Side-chain swaps in an antibody Fv against a VapC family toxin

Target, a type II toxin-antitoxin system VapC family toxin from Pseudomonadota: MHVDASALTAMLLREPERDEFIDRLTLPGNKTTSAVSVLETIMAVRRALGAGTDALEAVRSILDKAQIEIAPIDESLIDGLADTHLRYGKGSGSPARLNLGDCFSYALAKRAQVPLLYKGDDFSHTDLA

Starting Fv: VH: QVQLVQSGAEVKKPGSSVKVSCKASGGTFSNYAYSWVRQAPGQGLEWMGGILPIFGLTNYAQKFQGRVTITADESTSTAYMELSSLRSEDTAVYYCARDGASDSRLYDFLVWGQGTMVTVSS VL: QSVLTQPPSVSGAPGQRVTISCTGGNSNIRGGNDVHWYQQLPGAAPKLLIYGNDIRPSGVPDRFSGSQSGTSASLAITGLQADDEADYYCQSVKNFLRPGFFGGGTQLTVL

This is the structural model for those sequences.
């Protein structure tokens, strides 16, 4: 499965979905996220807790404990990103209204042909719901 | 019932470091937030920082940033606070506290350790 | 700026009611920040009395109550007992692991 920043953030900030996401990450199978999702998570944790937090070390702890690998962002993703933004991006008319980071998570999950682990409504309006 | 048992009193020289331990018993360790609060003689309570052990997520009060390091060991259910470059003003009782947390927005200090007296003198 | 102000001392007779105020600034006690209250008996660690403005943990008598309005919070203690003689601290909390501000403390004397 591919893990969006919204799921990583929920686990770090002890949101109500945390235990469900931890349970899903203990299931067997390959797990990935992206450097974009890692940065989004760091930013969300810093926004919630302020600059005194060690957000990066905490994200690395999740990646290590759950054996989550970083999926590469390279030229093979360009067509998928452009298509994702056209179909689901802000300004597309879709209720998904995917922001920049969401488009990367969606495109990476589609490239790998795996489910997406996420929180919130954005991806619920896509075929990865 | 969860209990927090802290390490014993310490006497330290200026410029040295102290590391205080806080062992949790009687419950799950990793899913609760653990904080360090100090109280100088005759003074009020001062939050220093905290940790969520399951992922090692830490936060520090700006006043202590650069001098305090908070860690946790899940295998021993123990939180630690290390304060470096000690001064006489750091003479205080140091408490660990665990929250009651079922919600990310509640950061109450439900369970307290007994306190550790740290005296900094020449 | 982020100072929580409590009266240094309050007093009351056995059986009476007292209140302890906790007045914040612009950035701490607002409609969105929770206030917690702690009792510290002489020589003891603090004990949580009230969390989330007005909720009592299990084991705290209902003669302790909390309230919050605007930039102020209040702890009320009814039916004062000699054992209530302690220091009382408010704390304003914005979020999980967010630095909490403690008030300066209020010494309650039971006459």
């Amino acid at each position: 499965m591919h893990v969006d920043a919204s799921a990583l953030t929920a686990m770090l900030l002890r949101e109500p979905e945390r235990d469900e996401f931890i349970d899903r990450l203990t299931l067997p199978g390959n797990k990935t996220t992206s450097a974009v999702s890692v940065l989004e998570t760091i930013m969300a944790v810093r926004r919630a807790l302020g600059a005194g937090t060690d957000a990066l070390e905490a994200v690395r702890s999740i990646l290590d404990k759950a054996q989550i690998e970083i999926a590469p962002i390279d030229e093979s993703l360009i067509d998928g990103l452009a298509d994702t933004h056209l179909r689901y991006g802000k300004g597309s008319g879709s209720p998904a209204r995917l922001n920049l980071g969401d488009c990367f998570s969606y495109a990476l999950a589609k490239r790998a042909q795996v489910p997406l682990l996420y929180k919130g409504d954005d991806f619920s309006h896509t075929d990865l719901a | 019932q969860v209990q927090l048992v802290q390490s014993g009193a310490e006497v330290k020289k200026p410029g040295s470091s102290v590391k205080v331990s806080c062992k949790a018993s009687g419950g799950t360790f990793s899913n609760y937030a653990y904080s360090w609060v100090r109280q100088a003689p005759g003074q009020g309570l001062e939050w220093m920082g905290g940790i969520l052990p399951i992922f090692g997520l830490t936060n520090y009060a700006q006043k202590f940033q650069g001098r305090v390091t908070i860690t946790a060991d899940e295998s021993t259910s123990t939180a630690y606070m290390e304060l470096s470059s000690l001064r006489s003003e750091d003479t205080a009782v140091y408490y660990c506290a665990r929250d009651g947390a079922s919600d990310s927005r509640l950061y109450d200090f439900l369970v307290w350790g007994q306190g550790t007296m740290v005296t900094v003198s020449s | 700026q982020s100072v929580l102000t409590q009266p240094p001392s309050v007093s009351g007779a056995p059986g009476q009611r007292v209140t302890i105020s906790c007045t914040g600034g612009n950035s701490n006690i607002r409609g969105g920040n929770d206030v917690h209250w702690y009792q510290q008996l002489p020589g003891a660690a603090p004990k949580l009395l009230i969390y989330g403005n007005d909720i009592r943990p299990s084991g705290v008598p209902d003669r302790f109550s909390g309230s919050q309005s605007g930039t102020s919070a209040s702890l009320a203690i009814t039916g004062l007992q000699a054992d209530d003689e302690a220091d009382y601290y408010c704390q304003s909390v914005k979020n999980f692991l967010r630095p909490g501000f403690f008030g300066g403390g209020t010494q309650l004397t039971v006459l």

Numbering is sequential along each chain and follows no antibody scheme. All structures and binding outcomes here are computed predictions, not measurements.

The site is a largely helical surface with adjoining loops. From heavy-chain CDR-H2, Phe55 sits against target Met11, Leu12, Ile22 and Ile62, and Leu57 against target Leu49 and Ala58. Heavy-chain Thr58, Asn59 and Tyr60 hydrogen-bond along the target stretch from Leu49 to Asp54. Salt bridges join heavy-chain Asp99 to target Arg14 and heavy-chain Glu74 to target Lys65. Light-chain CDR-L3 covers target Leu13, Arg14, Ala48 and Leu49.

Each candidate is built on the incumbent, the best design so far, and compared with it.

1. With light-chain Ile55→Lys in place, the binder is predicted to match the incumbent. This CDR-L2 position has no lasting contact with the target as either residue, so the new charge has no evident partner there. Elsewhere, heavy-chain Ser104 comes away from target Arg14 at no apparent cost. The starting design stays.

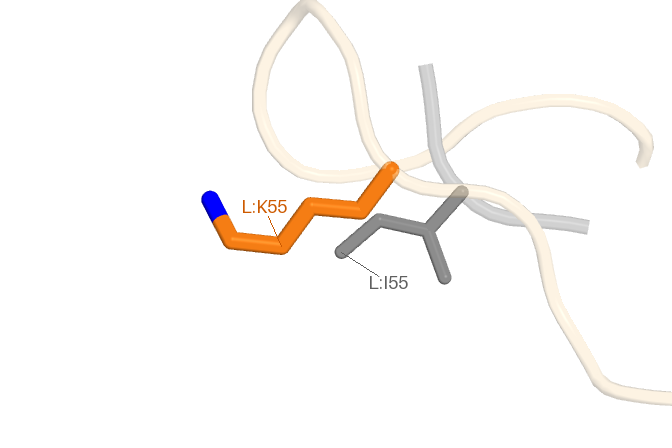
Light-chain Ile55→Lys, with the old side chain gray and the new one orange; target residues, blue in close-ups, are too distant to appear here. The close-ups each come from a single predicted structure, whose polar contacts are dashed; the text follows the consensus of the predictions, so the two can differ.

2. Heavy-chain Ile54→Met/Gly56→Arg yields a tighter predicted binder. Met54 keeps the backbone hydrogen bond that isoleucine makes to target Lys65. Gly56 only grazes target Ala58, whereas Arg56 reaches target Glu57 and forms a salt bridge. Heavy-chain Ser104 loses its contact with target Arg14. The new charge pair is a plausible source of the gain, but neither swap is tested alone. Both are carried forward.

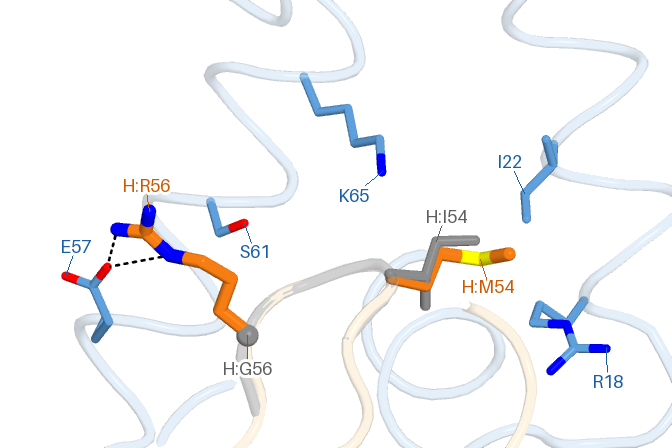
Heavy-chain Ile54→Met/Gly56→Arg beside target Arg18, Ile22, Glu57, Ser61 and Lys65.

3. In the heavy-chain Phe55→Glu candidate, the predicted interaction is greatly weakened. The incumbent's ring lies against target Met11, Leu12, Ile62 and Lys65, and its backbone hydrogen-bonds to target Ser61. The glutamate version cannot be placed reliably on the target. Probably this mostly nonpolar patch cannot repay the cost of stripping water from a carboxylate. Phe55 stays.

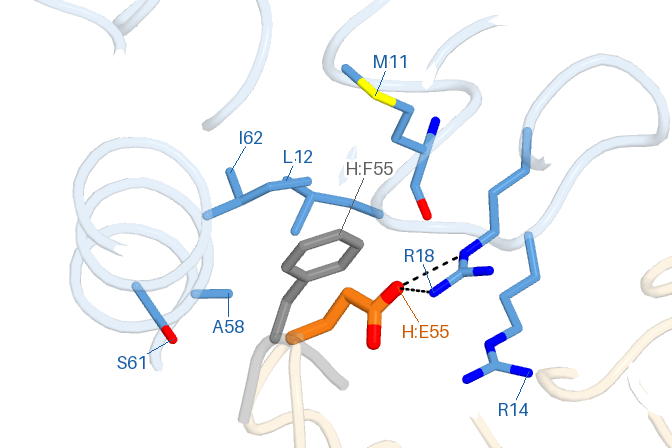
Heavy-chain Phe55→Glu among target Met11, Leu12, Arg14, Arg18, Ala58, Ser61 and Ile62.

4. With heavy-chain Tyr107→Phe in place, modelled binding is about level with the incumbent's. Neither ring at this CDR-H3 position engages the target consistently, which may be why removing the hydroxyl matters so little. The swap is not kept.

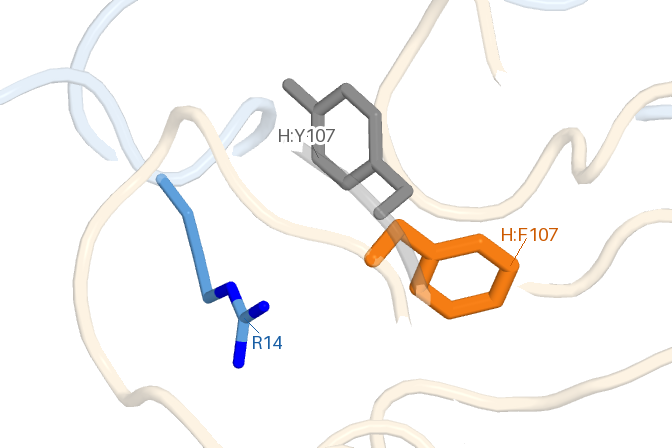
Heavy-chain Tyr107→Phe with target Arg14.

5. Heavy-chain Ser102→Gly yields a binder predicted to be roughly equivalent to the incumbent. The CDR-H3 serine just brushes target Arg18, and glycine holds no contact. So marginal a touch seems to contribute little. The incumbent is unchanged.

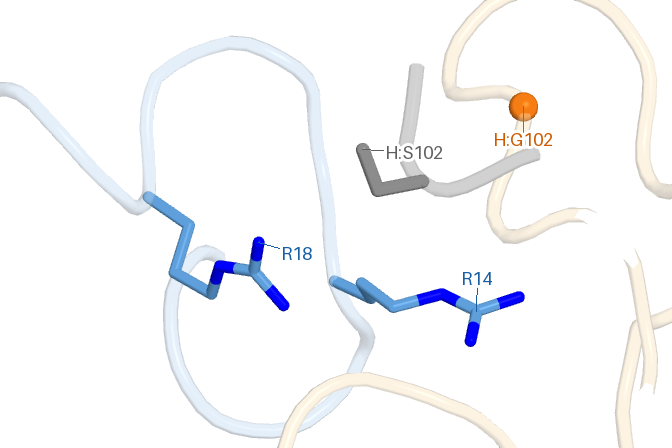
Heavy-chain Ser102→Gly near target Arg14 and Arg18.

6. In the heavy-chain Leu57→Tyr candidate, the computed interaction is far weaker. Leucine fits against target Leu49 and Ala58, while the tyrosine version has no dependable binding geometry. A longer, rigid ring with a polar tip may not fit the space that the branched aliphatic side chain fills. Leu57 stays.

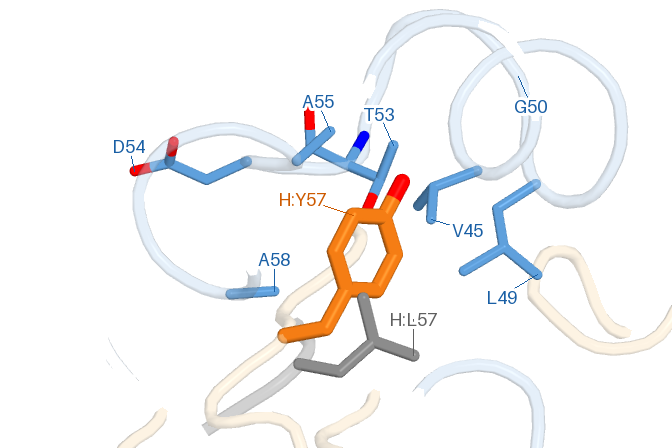
Heavy-chain Leu57→Tyr laid onto the earlier design's pose, with target Val45, Leu49, Gly50, Thr53, Asp54, Ala55 and Ala58.

7. With heavy-chain Asp108→His in place, the binder is predicted to outperform the incumbent. Neither residue at this CDR-H3 position makes a persistent target contact. Elsewhere, packing is lost between heavy-chain Leu52 and target Arg14, and between heavy-chain Asn59 and target Thr53. The contacts do not explain the gain, though an indirect effect on loop shape or charge is possible. His108 is carried forward.

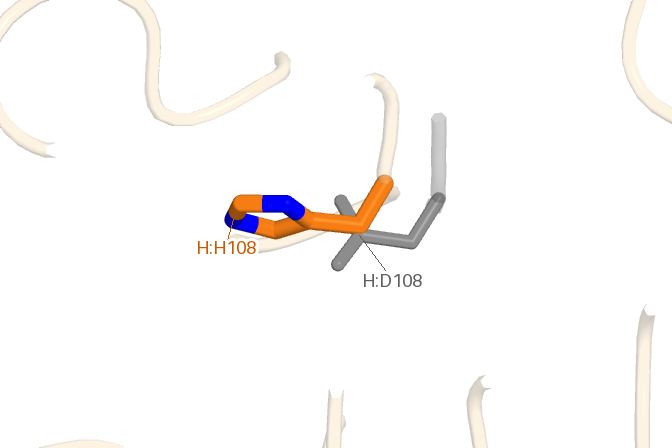
Heavy-chain Asp108→His, with no target residue near enough to draw.

8. Light-chain Phe96→Ile yields a binder expected to hold the target more tightly. Phenylalanine rests on target Leu13 and Arg14, and the smaller isoleucine keeps only Leu13. Meanwhile CDR-H2 gains packing: heavy-chain Leu52, Met54 and Phe55 meet target Arg14, Arg18 and Ile22, respectively. Less bulk in CDR-L3 may let the neighbouring loop settle more closely. This candidate becomes the incumbent.

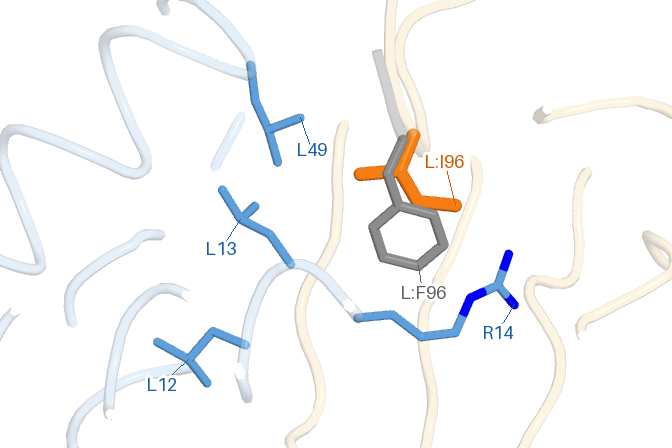
Light-chain Phe96→Ile beside target Leu12, Leu13, Arg14 and Leu49.

9. In the heavy-chain Asp99→Glu/light-chain Arg98→Tyr candidate, the predicted interaction is weakened. The longer Glu99 retains the salt bridge to target Arg14. Tyr98 lies against target Ala48 and Leu49 but lacks arginine's hydrogen bond to the Ala48 backbone. Light-chain Ile96 picks up target Arg14, while heavy-chain Met54 and Asn59 stop packing against target Arg18 and Leu49, respectively. The lost hydrogen bond and packing could account for the decline, but either swap may be responsible. Both are dropped.

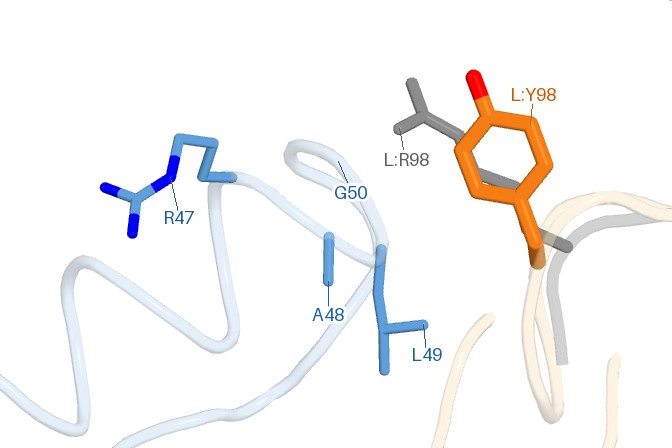
Light-chain Arg98→Tyr with target Arg47, Ala48, Leu49 and Gly50.

10. With heavy-chain Ala101→Gln in place, the binder is computed to be on a par with the incumbent. Both residues only skim target Arg14, so the longer side chain and its amide apparently find nothing new to hold. Ala101 stays.

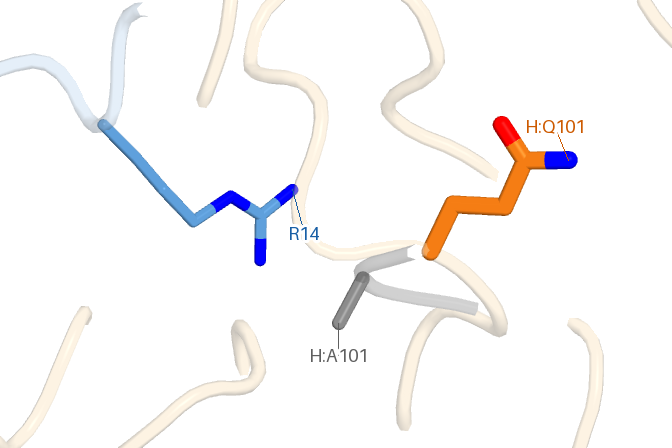
Heavy-chain Ala101→Gln near target Arg14.

11. Heavy-chain Phe55→Lys yields a far looser predicted binder. The incumbent's phenylalanine nestles among target Met11, Leu12, Ile22, Ser61, Ile62 and Lys65, with a backbone hydrogen bond to Ser61. No trustworthy complex emerges with lysine. Since glutamate fares similarly, the likely problem is trading a hydrophobic ring for a charge of either sign. The swap is discarded.

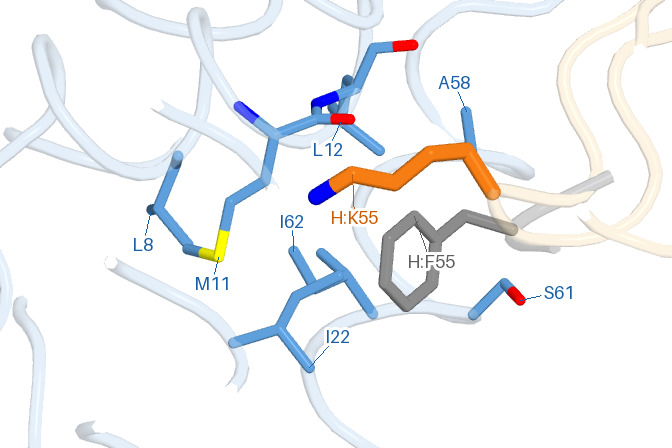
Heavy-chain Phe55→Lys laid onto the earlier design's pose, among target Leu8, Met11, Leu12, Ile22, Ala58, Ser61 and Ile62.

12. In the heavy-chain Pro53→Met candidate, the modelled interaction is sharply weakened. Proline makes only glancing contact with target Lys65, yet with methionine the binder's placement becomes uncertain. Direct contact hardly explains this. Proline's restricted backbone may help shape CDR-H2 to present Phe55, or methionine may crowd the loop. Pro53 stays.

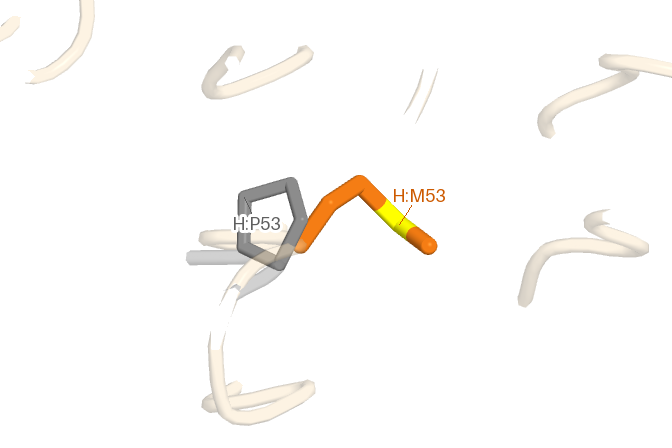
Heavy-chain Pro53→Met, with no target residue within drawing range.

13. With heavy-chain Met54→Phe/Asn59→Pro in place, the binder is predicted to underperform the incumbent by a wide margin. Met54 leans on target Arg18 and makes a backbone hydrogen bond to target Lys65. Asn59 lies against target Leu49 and Thr53 and hydrogen-bonds to their backbone. The candidate gives no reliable complex for comparison. Proline lacks the side-chain amide for those bonds, and phenylalanine is bulkier and stiffer than methionine, so either swap could be at fault. Neither is kept.

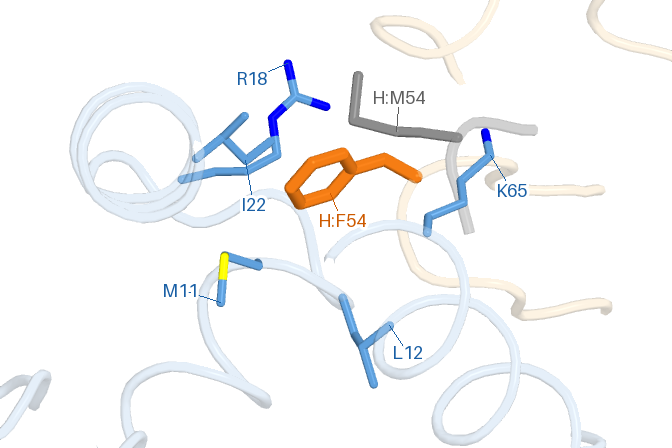
Heavy-chain Met54→Phe laid onto the earlier design's pose, with target Met11, Leu12, Arg18, Ile22 and Lys65.

14. Heavy-chain Asn31→Tyr/Thr58→Ile yields a looser predicted binder. In CDR-H1, position 31 trades a backbone hydrogen bond to target Arg14 for a hydrogen bond to target Asp19. Ile58 keeps threonine's backbone bond to target Thr53. Light-chain Ile96 gains contact with target Arg14, but heavy-chain Leu52, Met54 and Phe55 lose their packing against target Arg14, Arg18 and Ser61, respectively. The new contacts may not make up for a less snug CDR-H2, though the effects of the swaps cannot be separated. The incumbent stays.

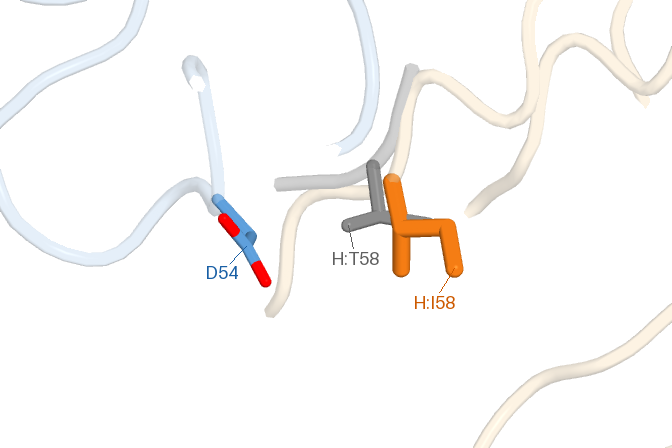
Heavy-chain Thr58→Ile beside target Asp54.

The best design overall is candidate 8, which carries heavy-chain Ile54→Met/Gly56→Arg/Asp108→His and light-chain Phe96→Ile. It is predicted to bind far better than the starting Fv, and its interface is modelled with confidence.

Final Fv: VH: QVQLVQSGAEVKKPGSSVKVSCKASGGTFSNYAYSWVRQAPGQGLEWMGGILPMFRLTNYAQKFQGRVTITADESTSTAYMELSSLRSEDTAVYYCARDGASDSRLYHFLVWGQGTMVTVSS VL: QSVLTQPPSVSGAPGQRVTISCTGGNSNIRGGNDVHWYQQLPGAAPKLLIYGNDIRPSGVPDRFSGSQSGTSASLAITGLQADDEADYYCQSVKNILRPGFFGGGTQLTVL

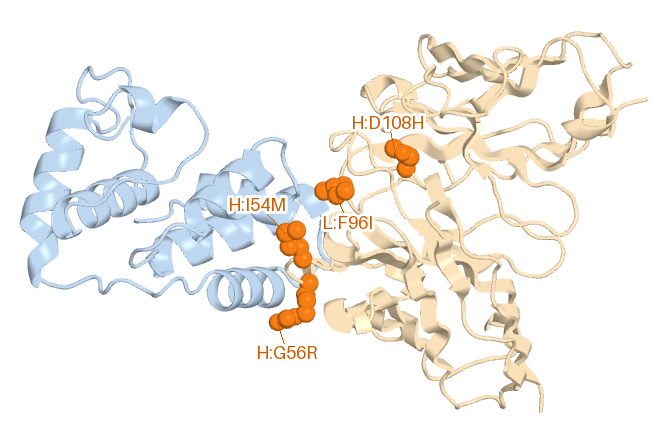
The whole final complex, with the target pale blue, the binder pale orange and the side chains that differ from the start as orange spheres.

Against this target, the predictions favor an interface carried by heavy-chain CDR-H2. They favor a hydrophobic ring at position 55 for the patch around target Met11, Leu12, Ile22 and Ile62, a leucine-sized side chain at 57 for target Leu49 and Ala58, and proline at 53. Heavy-chain Met54 and Arg56 are favored as a pair, with the arginine facing target Glu57. Isoleucine is preferred to phenylalanine at light-chain 96, and histidine to aspartate at heavy-chain 108, the latter for no visible reason.

The best model also keeps the acidic heavy-chain Asp99 and Glu74 opposite target Arg14 and Lys65, and uses heavy-chain Asn59 and light-chain Arg98 to hydrogen-bond to the target backbone, though none of these is tested singly. The predictions argue against charge at heavy-chain 55, tyrosine at 57 and methionine at 53, and against the paired swaps that remove heavy-chain Asn31, heavy-chain Asn59 or light-chain Arg98. They are indifferent to the swaps tried at light-chain 55 and heavy-chain 101, 102 and 107.